# Shaping a minibinder against a bacterial integrase

The target is a bacterial integrase, or possibly one domain of it.

Target sequence: MVDNSPSPPDNRPAREVVSLPPELRAERLAALRWALANGRPANVDALNVVLAVASFEAGINGHPPRRWTNHRVLTFLWSSAVEWCRQQRVELPDTMGETMWSYFDYLRATGGFAPRSAPLAELRRVLVEVGGVTTKGRRRHPRHGRTRWATLHPLTA

Starting binder, 87 residues: DDDDDDDEDDEEEEEYYMKEFKKEIKKYAKFLKENGVKNVDDQIDYLEKQIKVNLKLYKNMSYKEIFKMFKKVIKILKEDILKKKKQ

In silico complex, binder last:
């Protein structure tokens, strides 16, 4: 529906997701408080990415923000979160998987999962397989405490 | 000790998995062409960009873990295409 308006000459839209809508900011706070009260790790930056992407996808595709499936977890980790962080010029938190684990526990505990979400056990299994977490939902540490970034390759001479 | 050897192993691991990524991309491109997908080059270009970005941003995940995620993504994409052909 940009159709009836003359286009401004330099109107290349930037992504406009710096802050969450008020409802999702309230959910962020509730999830963080729940995680703290239940001894669960949760990182606010990681949760921001989860909620911002879910909000964006609801606006684009109509996906309910709280419907989580094995496919959605996988595509979130592989594509949506990565593209979000790249475009927003923020670092991808290394706590993403463990924060998603805690967020899913929060959703289960509060009845917040939308219909047709996968069972929590399946979501957890995906996070263990590709989300960098242990079977207890804690961030897996790199072998010897090193990351791939710290393993430098020779630059071209 | 084993810690000192990790740098050499990581370079070999990177080289190995970069070749494995390329092999899977070629297989996927062939799959797309065989199934009548029209925008194969665009999809492959995007997938290659996704691999690079994932490798840069998931600093604490190994090449093996990221490749494992990639293979699961490819499996899902293939399944979606095959479901459409049955329609």
């Amino acid at each position: 529906m940009v159709d009836n308006s003359p286009s401004p000459p330099d109107n290349r839209p930037a992504r406009e997701v710096v802050s969450l809508p008020p409802e999702l900011r309230a959910e962020r706070l509730a999830a963080l408080r729940w995680a703290l009260a239940n001894g669960r790790p949760a990182n606010v930056d990681a949760l921001n990415v989860v909620l911002a992407v879910a909000s964006f996808e609801a606006g684009i595709n109509g996906h309910p923000p709280r419907r989580w499936t094995n496919h959605r977890v996988l595509t979130f980790l592989w594509s949506s979160a990565v593209e979000w962080c790249r475009q927003q010029r923020v670092e991808l938190p290394d706590t993403m998987g463990e924060t998603m684990w805690s967020y899913f526990d929060y959703l289960r505990a509060t009845g917040g999962f939308a219909p047709r979400s996968a069972p929590l056990a399946e979501l957890r299994r995906v996070l263990v397989e590709v989300g960098g977490v242990t079977t207890k939902g804690r961030r897996r540490h790199p072998r010897h405490g090193r990351t791939r970034w710290a393993t430098l390759h020779p630059l071209t001479a | 000790d084993d810690d000192d050897d990790d740098d050499e192993d990581d370079e070999e691991e990177e080289e190995y998995y970069m070749k494995e990524f390329k092999k899977e991309i070629k297989k996927y491109a062939k799959f797309l062409k065989e199934n009548g997908v029209k925008n194969v080059d665009d999809q492959i270009d995007y997938l290659e960009k996704q691999i690079k970005v994932n490798l840069k941003l998931y600093k604490n995940m190994s090449y093996k873990e990221i490749f494992k995620m990639f293979k699961k993504v490819i499996k899902i994409l293939k399944e979606d295409i095959l479901k459409k052909k049955k329609q």

The target's site combines a largely hydrophobic helical patch (L74, L77, W78, V82, V130) with loop residues including E91, L92, D94 and R140. The binder meets it with helix 2, helix 3 and the loop between them. All structures and binding changes here are computed, not measured.

Each candidate makes replacements in the binder and is compared with the incumbent, the best design so far.

## 1. S62->T + K68->N

Does S62->T + K68->N make this binder stickier to the target?

Prediction: Yes, stickier, and this candidate becomes the incumbent. Loop residue S62 has no stable contact, whereas threonine, with its extra methyl, grazes the target's P142, H144 and R146. In helix 3, asparagine gives up K68's faint contact with target E129. These small changes do not clearly explain the gain.

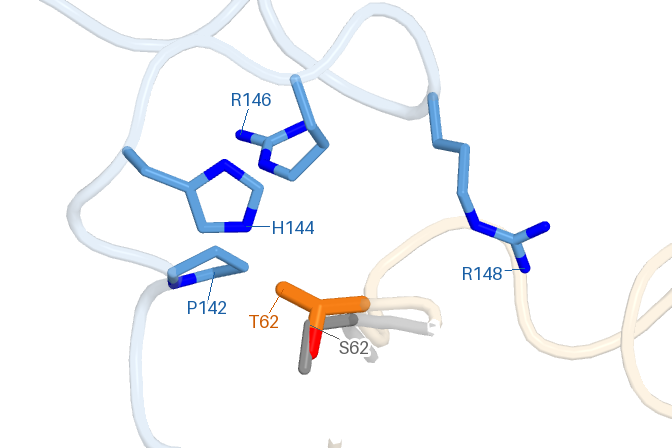
S62->T near target P142, H144, R146 and R148, with the old side chain gray, the new one orange and target residues blue. Dashes in these pictures mark polar contacts in a single prediction; some don't hold up in repeat predictions, and the text doesn't count them.

## 2. L57->F + F70->K

L57->F + F70->K: keep or toss, binding-wise?

Prediction: Toss; binding worsens sharply, and no reliable pose emerges. In the incumbent, L57 rests on the target's V82 and L92, and F70 on its W78. A rigid ring may crowd the first spot, while lysine puts a charge in place of an aromatic partner. Either could be responsible.

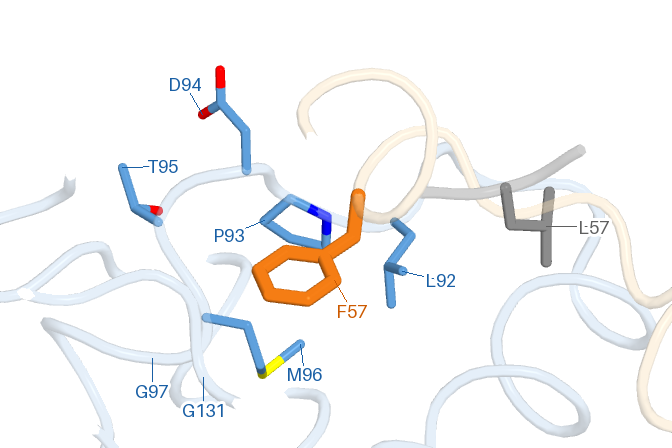
L57->F overlaid on the earlier pose, near target L92, D94 and M96.

## 3. Y58->L + M69->V

Can I order Y58->L + M69->V without worrying about losing binding?

Prediction: No, binding likely drops steeply, with no dependable placement of the binder. Y58 hydrogen-bonds to the backbone of target L77 and lies against L77, V82 and L92; leucine has neither its hydroxyl nor its ring. M69 reaches the target's L77, W78 and V130, a span probably beyond valine.

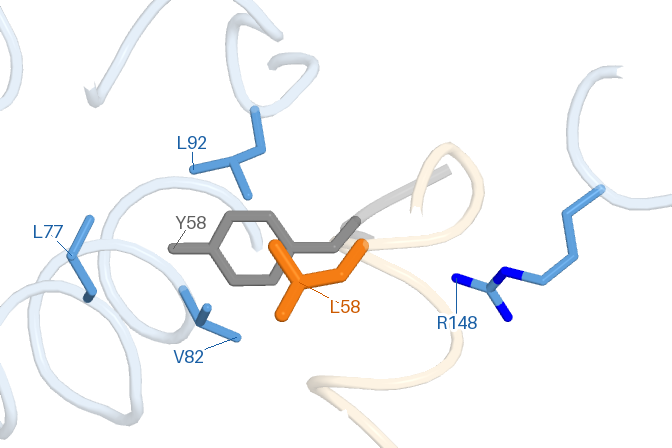
Y58->L overlaid on the earlier pose, with target L77, V82, L92 and R148.

## 4. D10->E + I51->L

I only have budget for variants that improve predicted binding. Does D10->E + I51->L qualify?

Prediction: It doesn't; binding goes down. Position 10, in helix 1, only brushes the target around R146 with either acid. Leucine at 51 keeps the contact with target W78 and adds L155. However, the binder's K59 loses its salt bridge to E91 and its M69 leaves L77, which may outweigh that addition.

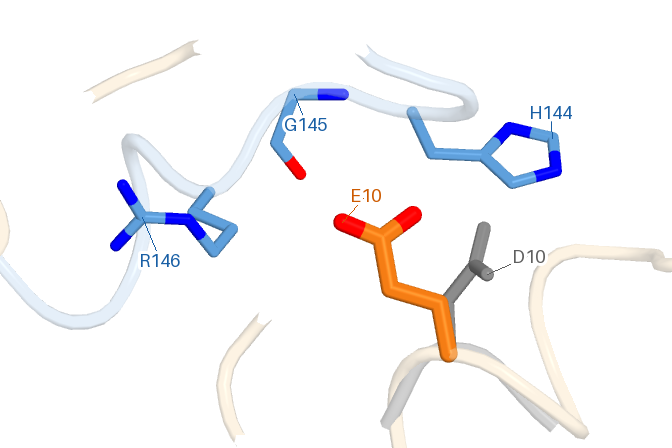
D10->E near target H144, G145 and R146, with the old binder overlaid on the new pose.

## 5. L57->M + M61->L

Would you let me know whether L57->M + M61->L tends to improve or spoil binding?

Prediction: It improves it greatly, and both replacements enter the incumbent. Methionine at 57 retains the target's V82 and L92 and also reaches R86, plausibly because its unbranched chain is longer and more flexible. Position 61 trades a backbone hydrogen bond to target R148 for light contact with V130, G131, G132 and R146. The pose also shifts, and neither replacement can claim the gain alone.

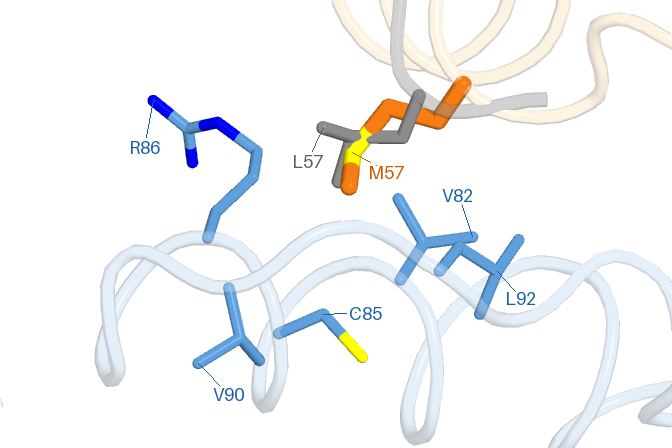
L57->M among target V82, C85, R86, V90 and L92.

## 6. Y58->F + N60->D

What is the binding outcome of Y58->F + N60->D?

Prediction: A large reduction, with no trustworthy pose. Phenylalanine preserves the ring of Y58 but removes the hydroxyl that bonds to the backbone of target L77. N60 sits against target D94, so aspartate would bring like charges together. Both are plausible causes.

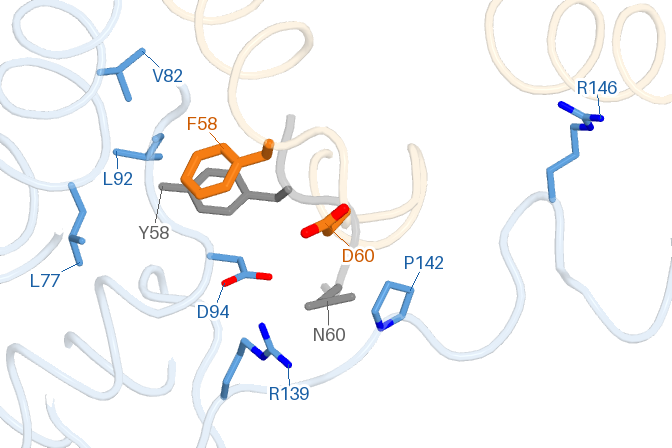
Y58->F + N60->D with target L77, V82, L92 and D94.

## 7. D3->N + E65->I

Does D3->N + E65->I make the binder stickier?

Prediction: No, far less sticky, and its placement becomes uncertain. D3, near the binder's N-terminus, has no lasting target contact. E65, in helix 3, forms a salt bridge with target R140 that isoleucine cannot make, so it is the likelier source of the loss.

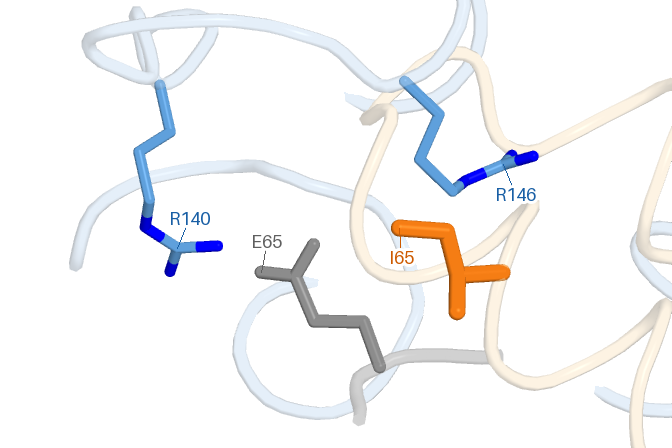
E65->I overlaid on the earlier pose, near target R140 and R146.

## 8. E65->R + M69->R

For binding, is E65->R + M69->R one to keep or toss?

Prediction: Toss; binding worsens severely, and no convincing complex forms in the model. Arginine at 65 would face target R140 with a like charge instead of a salt bridge. At 69, it would bring charge into the nonpolar patch of L77, W78 and V130 that methionine covers.

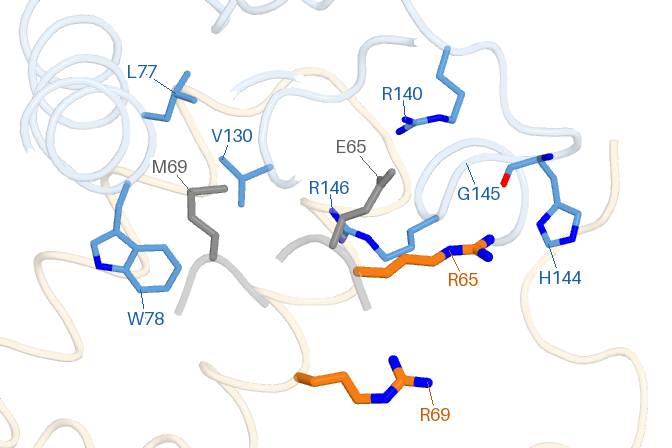
E65->R + M69->R overlaid on the earlier pose, with target L77, W78, V130 and R140.

## 9. E8->P + K72->R

Can I order E8->P + K72->R without risking binding?

Prediction: Yes, binding should hold about steady, though the incumbent stays. Position 8 makes no regular target contact either way. Arginine at 72 preserves lysine's salt bridge to target E129 and its packing on L74, which may be why the swap is tolerated. Its contact with V130 lapses, as does the bridge from binder K59 to E91.

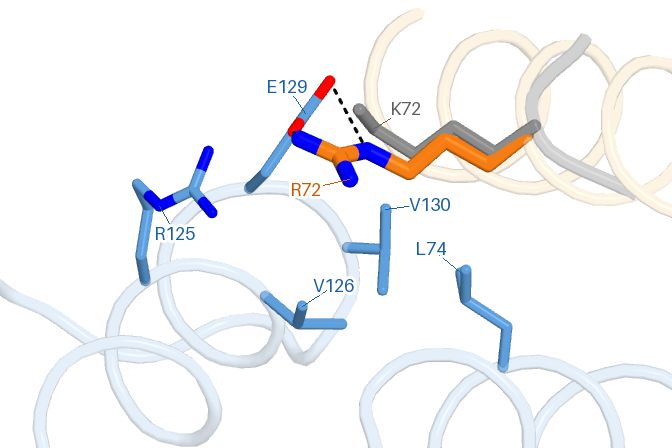
K72->R beside target L74, E129 and V130.

## 10. K56->E + D80->E

My budget covers only predicted gains in binding. Does K56->E + D80->E qualify?

Prediction: It doesn't; binding goes down. Position 56, in helix 2, reverses charge but has no persistent target contact before or after. Position 80, in helix 3, skims target H71 with either acid. The pose moves, but these contacts leave the loss unexplained.

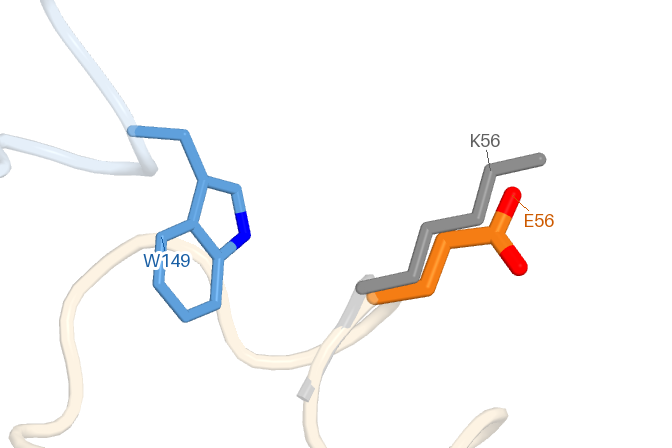
K56->E with target W149.

## 11. E65->I + F70->M

Could you tell me whether E65->I + F70->M tends to improve or spoil binding?

Prediction: It spoils it badly, leaving no credible pose. The salt bridge to target R140 is again forfeited, and methionine removes the ring that F70 sets against W78. Since E65->I also accompanies the large loss in candidate 7, this says little about methionine at 70.

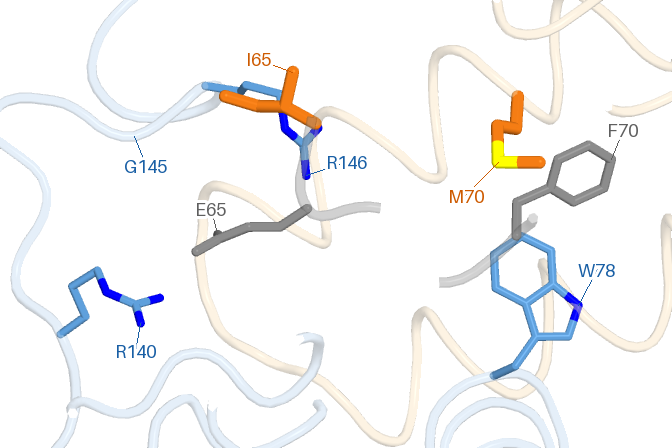
E65->I + F70->M overlaid on the earlier pose, with target W78, R140 and R146.

## 12. D10->Y + T62->E

What happens to binding with D10->Y + T62->E?

Prediction: A major reduction, with the pose unresolved. In the incumbent, D10 just grazes target W149, and T62 no longer holds a stable contact. Added bulk or charge at the edge of the site might interfere, but the existing contacts do not account for so large an effect.

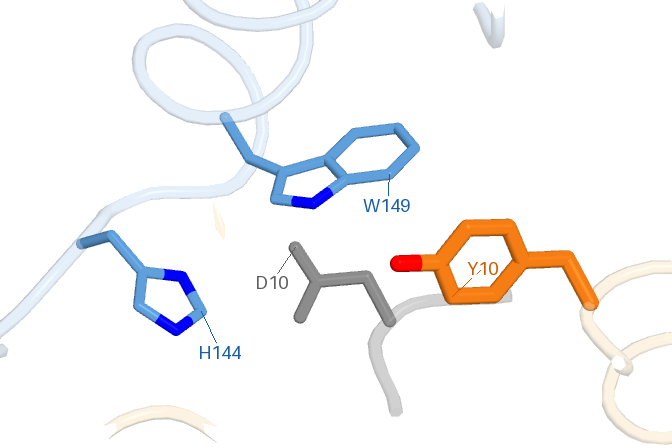
D10->Y overlaid on the earlier pose, near target H144 and W149.

## 13. L61->M + M69->F

Is the binder stickier with L61->M + M69->F?

Prediction: No, less sticky. Restoring methionine at 61 exchanges leucine's light contacts for a backbone hydrogen bond to target R146. Phenylalanine at 69 keeps L77, W78 and V130 and adds L74. Elsewhere, binder Q50 and D80 gain hydrogen bonds to S79 and H71, and N60 moves from D94 to P142, while M57 loses R86. New contacts evidently need not mean a better predicted fit.

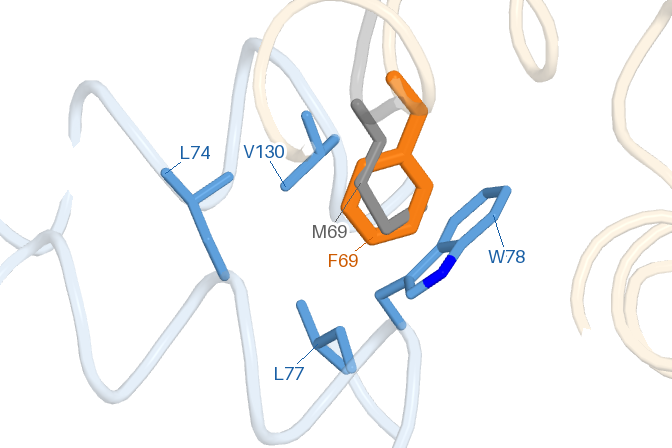
M69->F against target L74, L77, W78 and V130.

## 14. D10->T + K56->E

D10->T + K56->E: keep or toss, as far as binding goes?

Prediction: Either; binding is essentially unaffected, so the incumbent remains. Threonine drops D10's faint touch on target W149, and position 56 still has no steady partner, although the pose shifts. Tolerance of K56->E here hints that D80->E contributes to the loss in candidate 10, without proving it.

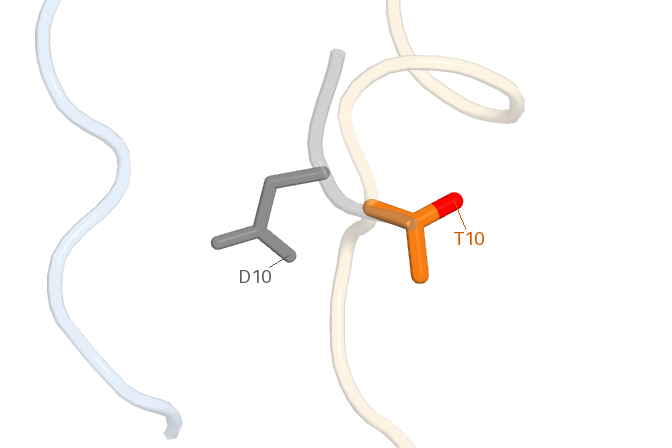
D10->T, with the old binder overlaid on the new pose and no target residue close enough to draw.

## 15. V53->Y + M69->Y

Can I order V53->Y + M69->Y and expect to retain binding?

Prediction: No, binding likely falls a long way, and the model finds no firm pose. V53 fits against the target's V82 and R86, where tyrosine may be too large. At 69, phenylalanine still allows a pose in candidate 13, so the added hydroxyl on a nonpolar patch is another suspect.

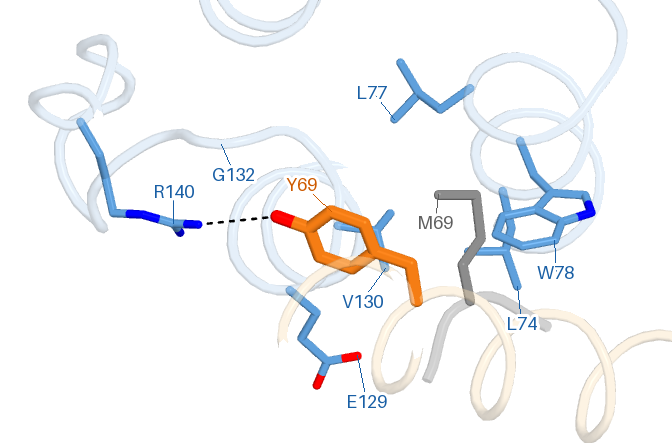
M69->Y overlaid near target L74, L77, W78 and V130.

## 16. E11->A + F70->Y

With funds only for predicted improvements in binding, does E11->A + F70->Y qualify?

Prediction: It doesn't; binding goes down sharply. Alanine loses E11's marginal contact with target W149. Tyrosine at 70 still leans on W78, but the pose shifts and binder Q50 loses its hydrogen bond to that tryptophan. The new hydroxyl may unsettle the arrangement around W78, though it is not tested alone.

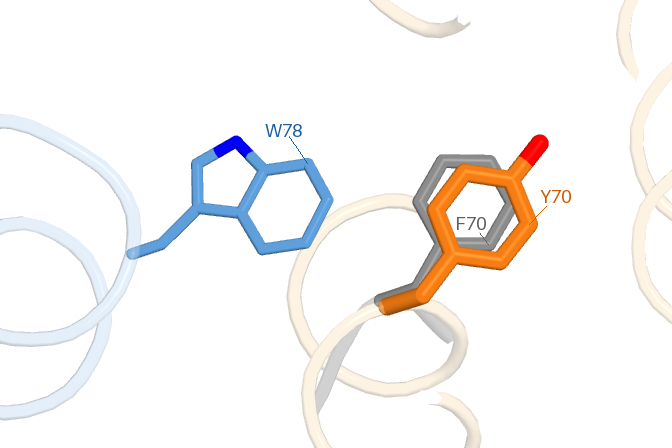
F70->Y beside target W78.

## What this target wants from a binder

The best design is candidate 5, carrying S62->T + K68->N + L57->M + M61->L. It is predicted to bind far better than the start, with a confidently modelled interface.

Final sequence: DDDDDDDEDDEEEEEYYMKEFKKEIKKYAKFLKENGVKNVDDQIDYLEKQIKVNLKMYKNLTYKEIFNMFKKVIKILKEDILKKKKQ

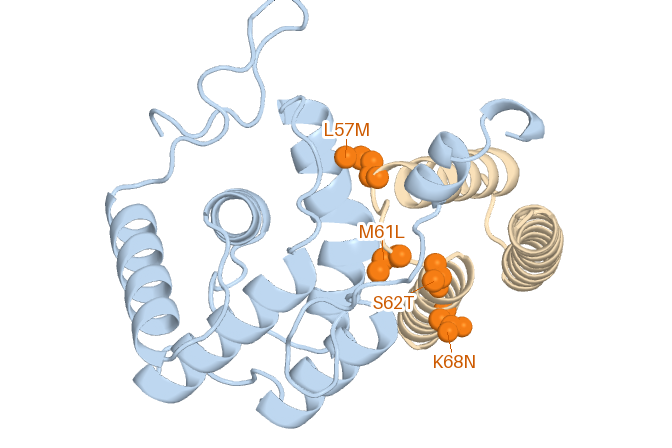
The final complex, with the target pale blue, the binder pale orange and side chains that differ from the start as orange spheres.

The predictions favor surrounding target W78 with nonpolar side chains at binder positions 51, 69, 70 and 73, while the amides Q50 and N54 hydrogen-bond to it. Methionine at 69 and phenylalanine at 70 are never bettered. Over the target's V82, R86 and L92, the favored arrangement is compact V53, flexible M57 (accompanied by L61) and Y58, whose hydroxyl reaches the backbone of L77.

Around this core, they favor an acid at 65 facing target R140, lysine or arginine at 72 facing E129, and neutral N60 beside D94. K59 also pairs with target E91, though that bridge can lapse without a clear predicted cost.

The predictions argue against charged or hydroxyl-bearing residues at 69 and 70, large rings at 53 and 57, and removing the Y58 hydroxyl or the E65 charge. Because every replacement is tested in a pair, these preferences for individual positions remain inferences.